An arginine stands among leucines and a methionine on a helical face of the target, the chaperone modulatory protein CbpM from Acetobacteraceae, placing a positive charge beside a hydrophobic surface.

Target sequence: MITLETLCVRIGNVPVADVQEWIDSDWLRPEGARGHYLFREIDEARAHLIRELREDMGINDEGMPVILSLLDQLYAARRQMRRLREAISVPRENELRSRVRALLASMHD

Starting design, an 86-residue minibinder: PSKIMREFLELKEELSKKYPQSRVFMIIPVIASLAGYAVFLKILELLEEGDPKKEEELEEKIKELKQYMDAMDYFDKRFEEYRKSR

The two are predicted to dock like this:
């Protein structure tokens, strides 16, 4: 885990005030509280995404929560696809259907 | 390269004529992910039916999914390389 100051440097020297604004807007959800935030690797990846959406795609503050919500759904779909690929990477055809059914069961609780 | 991979490389070429590389690298993986997820949902449908007569179709869809995911992974890697060069 890393601190807010370290995160800001790692994502391209983004001002601390900007990242604090992202946290206040619920775009980014680190552990801890103001002054004591801790960022996991997934939080760092999300901070990179927010910066890229603003700088490279021109997403404004009104569009950001919508785009982030849609991307969260897309990433969940990607995780499901990756789990399926892993389940079928050891190829026994008689096991394929069983492995995929186990994956489906894990997706429902 | 697979037919699906060639199609995405052609799409990248065409989009690069209109858009900067940063936008192209963000768009291509999204399209590949959506197409792959459509195939993933078809796989779920075939498994829920449980029809042994459709086993060959199921295997074909699994192969297609792998190809879309290869495209996703390829362009994710190219995007990381692009970020490092900026």
């Amino acid at each position: 885990m890393i601190t807010l100051e370290t995160l800001c440097v790692r994502i391209g020297n983004v001002p601390v005030a900007d990242v604090q604004e992202w946290i206040d807007s619920d775009w980014l959800r680190p552990e801890g509280a103001r002054g004591h935030y801790l960022f996991r690797e997934i939080d760092e990846a999300r901070a990179h995404l927010i910066r890229e959406l603003r700088e490279d795609m021109g997403i404004n503050d009104e569009g950001m929560p919508v785009i982030l919500s849609l991307l969260d759904q897309l990433y969940a779909a990607r995780r499901q696809m990756r789990r399926l690929r892993e389940a079928i990477s050891v190829p026994r055809e008689n096991e394929l259907r069983s492995r995929v059914r186990a994956l489906l069961a894990s997706m429902h609780d | 390269p697979s037919k699906i991979m060639r199609e995405f490389l052609e799409l990248k070429e065409e989009l690069s004529k209109k858009y900067p590389q940063s936008r192209v690298f963000m768009i291509i993986p999204v399209i590949a992910s959506l197409a792959g997820y459509a195939v993933f949902l078809k796989i779920l449908e075939l498994l829920e039916e449980g029809d042994p007569k459709k086993e060959e179709e199921l295997e074909e869809k699994i192969k297609e999914l792998k190809q879309y995911m290869d495209a996703m992974d390829y362009f994710d890697k190219r995007f990381e390389e692009y970020r490092k060069s900026r």

All structures and outcomes here come from prediction, and none from measurement. Each step makes its substitutions in the running best binder, initially the starting design.

Problem: What happens on changing serine 22 to lysine and aspartate 51 to tryptophan?

Solution: The predicted effect is neutral, and neither substitution is kept. Lys22 adds a salt bridge to target Asp56, while Trp51, at a previously unengaged loop position, reaches target Glu93 and Leu96. Binder Glu55 loses its salt bridge to target Arg97, which may offset these gains.

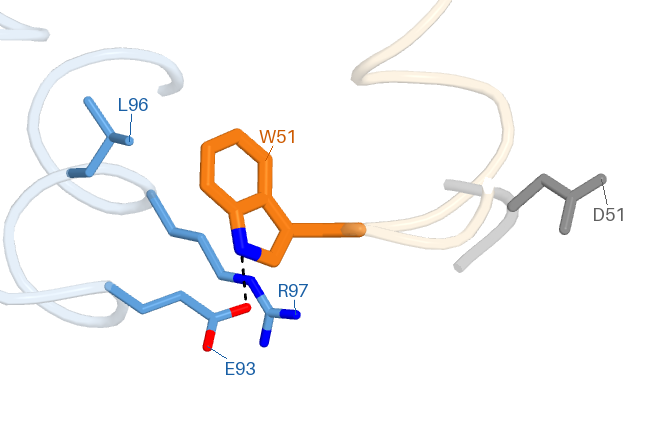
Aspartate 51 (gray, old binder laid onto the new pose) to tryptophan (orange), with target Glu93, Leu96 and Arg97 (blue). Only one of the repeated predictions is pictured each time, with dashes for its possible hydrogen bonds; a bond that most other predictions lack is treated as absent in the text.

Problem: How does leucine 58 to arginine fare?

Solution: It comes out far behind in the prediction. The leucine only grazes target Arg97, and the variant cannot be placed reliably. Charge repulsion or disturbed packing within the binder could be responsible.

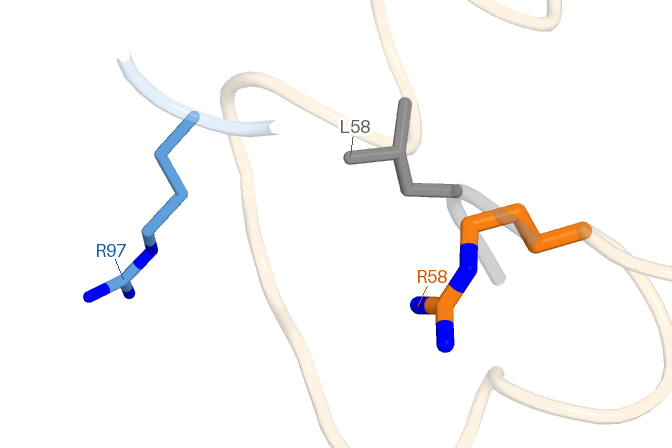
Leucine 58 to arginine, with target Arg97.

Problem: What about phenylalanine 40 to methionine with arginine 86 to tyrosine?

Solution: The predicted effect is negative. Met40 retains the ring's contacts with target Gln80, Met81 and Leu84 but misses Met107. Tyr86 removes a positive charge near target Arg51 yet finds no steady partner, and binder Met26 and Tyr37 also lose contacts. Neither substitution can be blamed alone.

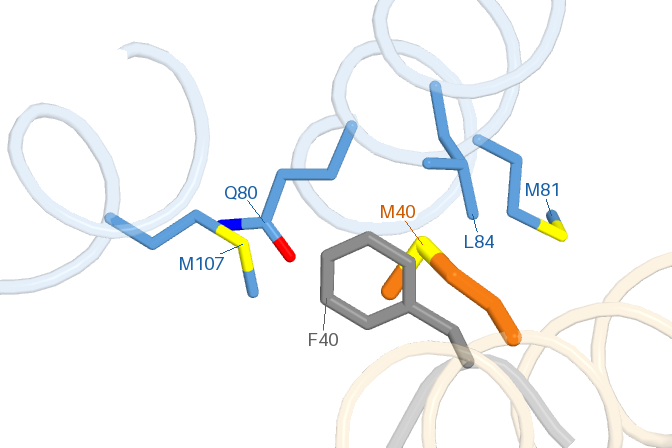
Phenylalanine 40 to methionine, with target Gln80, Met81, Leu84 and Met107.

Problem: What follows from tyrosine 37 to methionine?

Solution: The variant comes out behind in the prediction. Tyrosine rests against target Ala77 and Met81 and hydrogen-bonds to Gln80, whereas methionine only skims the surface. The broad ring probably fills this space better.

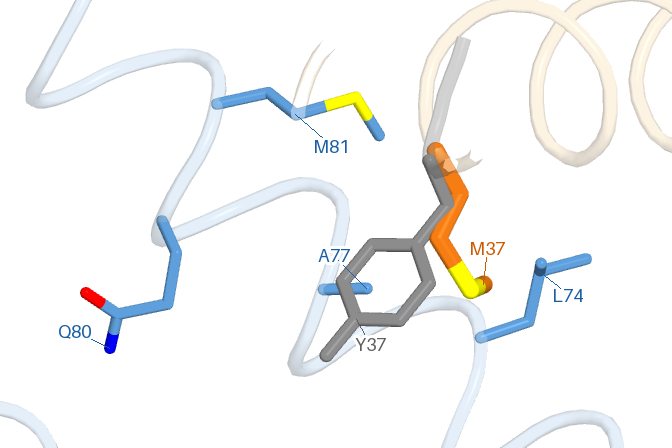
Tyrosine 37 to methionine, with target Leu74, Ala77, Gln80 and Met81.

Problem: What does arginine 83 to asparagine do?

Solution: Its predicted effect is negative. The salt bridge to target Glu52 disappears, and binder Arg23 and Met26 lose contacts too. Short, neutral asparagine seems unable to secure this end of the interface.

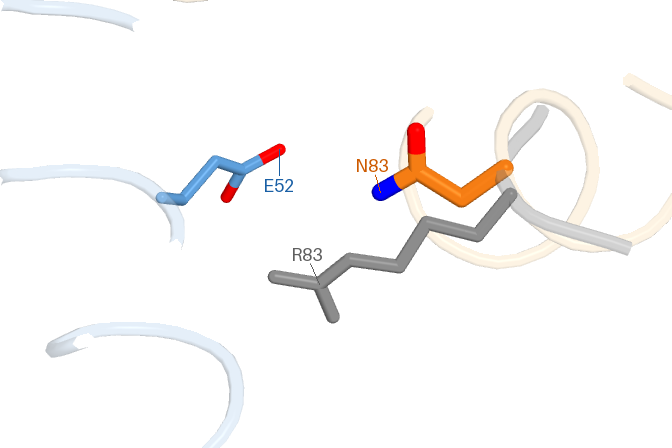
Arginine 83 to asparagine, with target Glu52.

Problem: How do aspartate 73 to lysine and arginine 86 to glycine fare together?

Solution: They come out far behind in the prediction, with no dependable pose. Lysine puts a like charge where aspartate pairs with target Arg85, a plausible cause. Glycine's part, removing a charge near target Arg51, cannot be separated out.

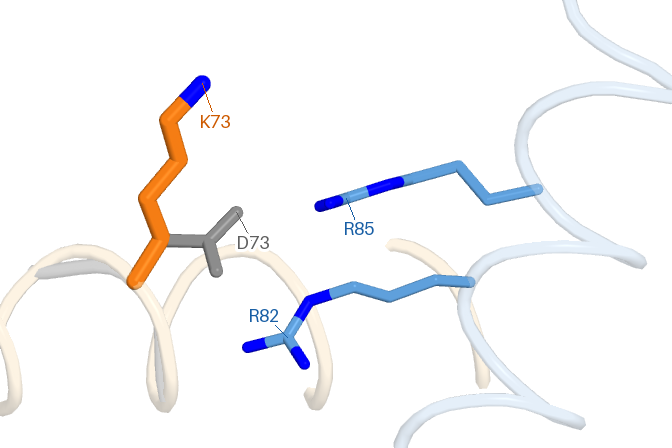
Aspartate 73 to lysine, laid onto the earlier pose, with target Arg82 and Arg85.

Problem: What comes of serine 33 to glutamate?

Solution: The predicted effect is strongly negative. Serine fits against target Leu74 and hydrogen-bonds to Arg78, while the variant's placement is uncertain. Although glutamate complements arginine in charge, it may be too large for this spot.

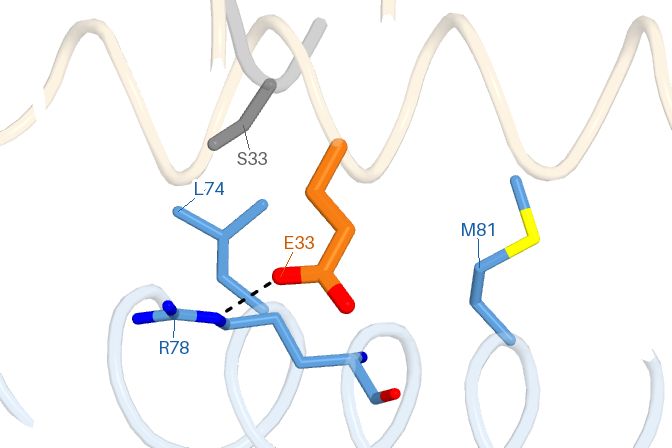
Serine 33 to glutamate, with target Leu74, Arg78 and Met81.

Problem: What about serine 22 to threonine with proline 29 to phenylalanine?

Solution: The pair comes out far ahead in the prediction and becomes the running best. Where proline hardly reaches target Arg78, Phe29 lies against target Leu71, Leu74, Tyr75 and Arg78. Thr22 adds a hydrogen bond to target Asp56 and touches Glu52. Covering hydrophobic surface and removing a proline from a helix could both help, though neither substitution is tested alone.

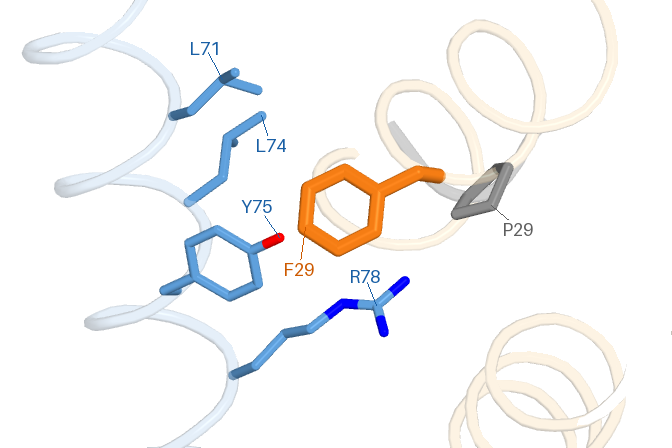
Proline 29 to phenylalanine, with target Leu71, Leu74, Tyr75 and Arg78.

Problem: With Thr22 and Phe29 carried forward, what does arginine 83 to asparagine do?

Solution: Again the predicted effect is negative. Asparagine merely brushes target Glu52, suggesting that the arginine's salt bridge matters in both backgrounds.

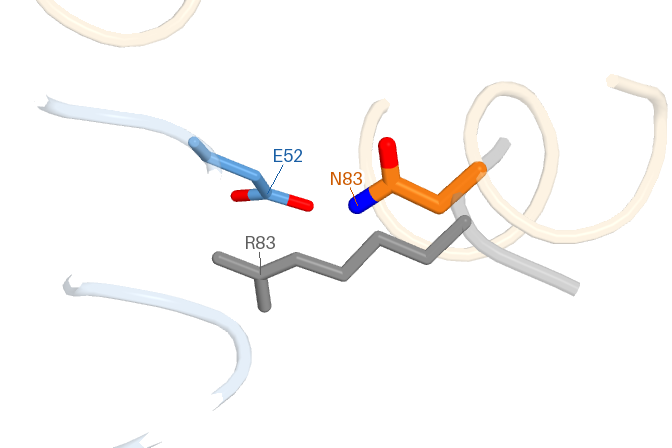
Arginine 83 to asparagine, with target Glu52.

Problem: What results from aspartate 76 to tyrosine plus phenylalanine 79 to asparagine?

Solution: This variant comes out far behind in the prediction and has no trustworthy pose. It gives up both an acid paired with target Arg78 and a ring resting on target Glu52. Either loss could matter.

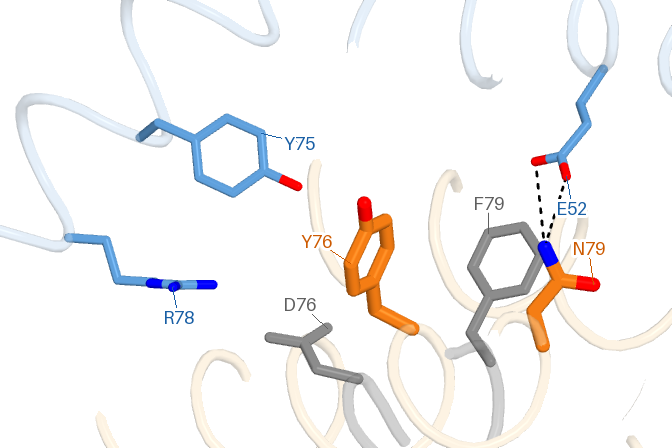
Aspartate 76 to tyrosine and phenylalanine 79 to asparagine, with target Glu52, Tyr75 and Arg78.

Problem: How do isoleucine 43 to arginine and phenylalanine 79 to histidine fare?

Solution: Their predicted effect is strongly negative. The original residues touch target Leu84 and Glu52, respectively, and the new contacts cannot be assigned with confidence. A charge beside that leucine may be costly, but the histidine could also contribute.

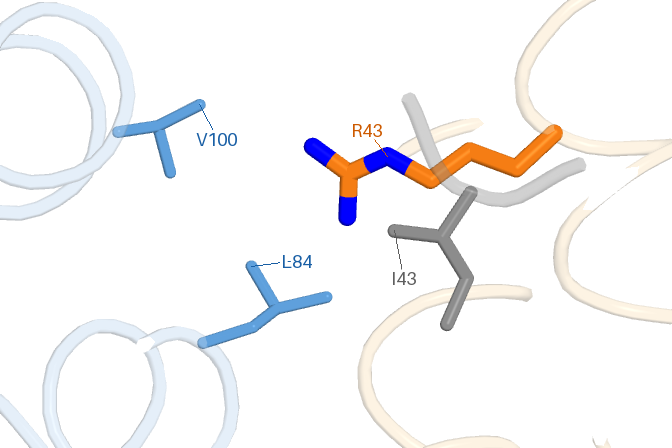
Isoleucine 43 to arginine, laid onto the earlier pose, with target Leu84 and Val100.

Problem: What happens with arginine 23 to glutamate?

Solution: The design comes out far behind in the prediction, without a reliable placement. Arg23 lies against target Met57, next to Asp56, so reversing its charge may introduce repulsion.

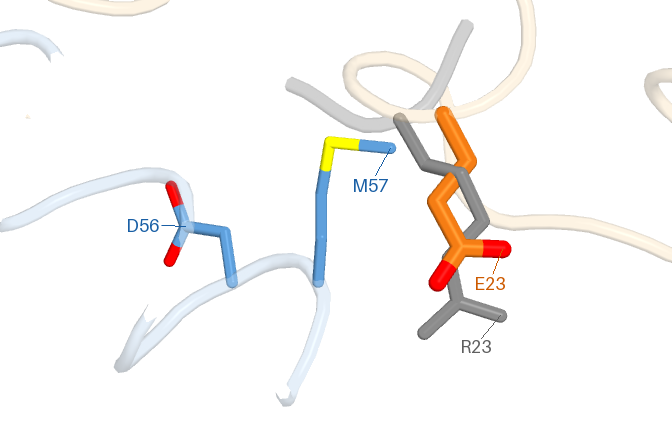
Arginine 23 to glutamate, with target Asp56 and Met57.

Problem: What follows from methionine 26 to phenylalanine?

Solution: The predicted effect is positive, and Phe26 joins the running best. Both side chains contact target Leu49 and Met57, but the ring trades target Leu71 for Leu53. Its rigid, flat shape may fit this hydrophobic patch more closely.

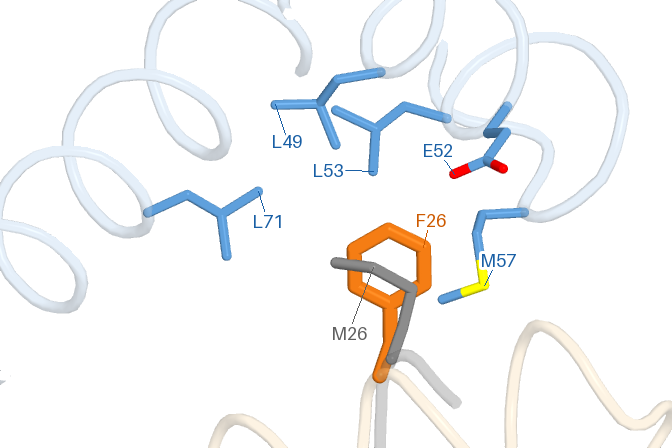
Methionine 26 to phenylalanine, with target Leu49, Glu52, Leu53, Met57 and Leu71.

Problem: What about arginine 23 to glutamate with lysine 66 to asparagine?

Solution: Together they come out far behind in the prediction. Glu23 still touches target Met57, and Asn66 meets target Arg85 where lysine has no steady partner. Binder Thr22 and Phe29 lose contacts while those of Phe26 shift. Given its earlier result alone, the glutamate is the likelier cause.

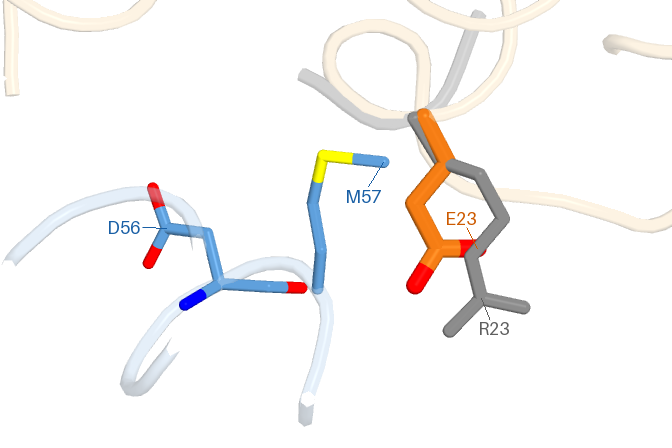
Arginine 23 to glutamate, with target Asp56 and Met57.

Problem: What comes of serine 33 to threonine with lysine 66 to asparagine?

Solution: The variant comes out about level in the prediction and is not kept. Threonine preserves serine's contact with target Leu74 and hydrogen bond to Arg78, consistent with a preference for small polar residues here. Asn66 makes only a glancing contact with target Arg85.

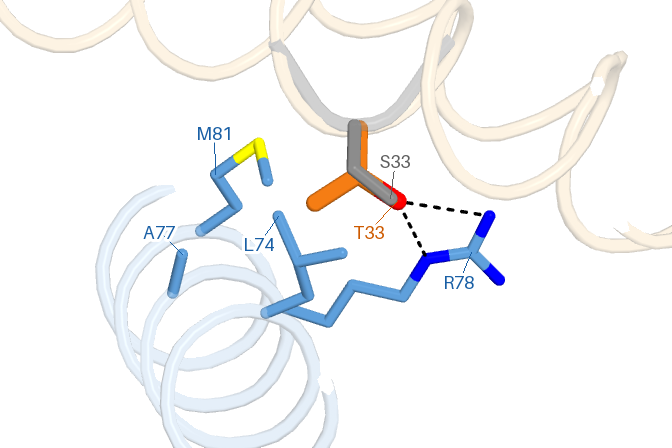
Serine 33 to threonine, with target Leu74, Ala77, Arg78 and Met81.

Problem: How does lysine 66 to asparagine fare with methionine 69 to leucine?

Solution: The predicted effect is neutral, so the running best stands. Like methionine, leucine covers target Met81, Arg82 and Arg85. Asn66 touches that last arginine and new salt bridges form nearby, but the added contacts bring no clear gain.

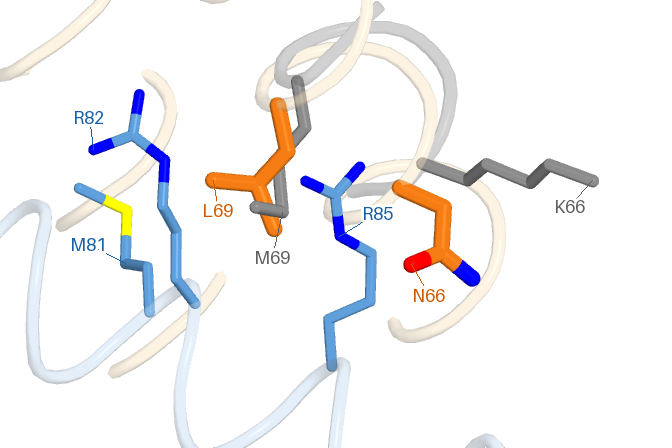
Methionine 69 to leucine and lysine 66 to asparagine, with target Met81, Arg82 and Arg85.

The overall best carries Thr22, Phe26 and Phe29, and comes out far ahead of the start in the prediction.

Final sequence: PSKIMREFLELKEELSKKYPQTRVFFIIFVIASLAGYAVFLKILELLEEGDPKKEEELEEKIKELKQYMDAMDYFDKRFEEYRKSR

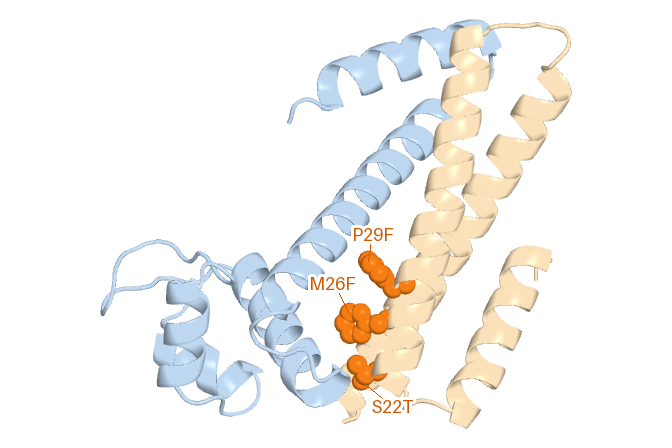
The final complex, with the target pale blue, the binder pale orange and side chains that differ from the start as orange spheres.

The predictions favor a binder with aromatic rings along one helix: Phe26 against target Leu49, Leu53 and Met57, Phe29 against target Leu71, Leu74 and Tyr75, and Tyr37 and Phe40 around target Met81. The evidence for Phe29 and Phe40, as for Thr22, comes from paired substitutions. Among these rings, binder position 33 appears to suit a small hydroxyl side chain, while position 69 on the next helix accepts methionine or leucine.

Around that core, the predictions favor complementary charges: binder Asp73 and Asp76 facing target Arg85 and Arg78, binder Arg83 facing target Glu52, and binder Arg23 near target Asp56. They argue against glutamate at binder positions 23 or 33, arginine in place of Leu58 and possibly Ile43, and giving up the interface's rings or salt bridges. Extra contacts at the edge do not by themselves improve predicted binding.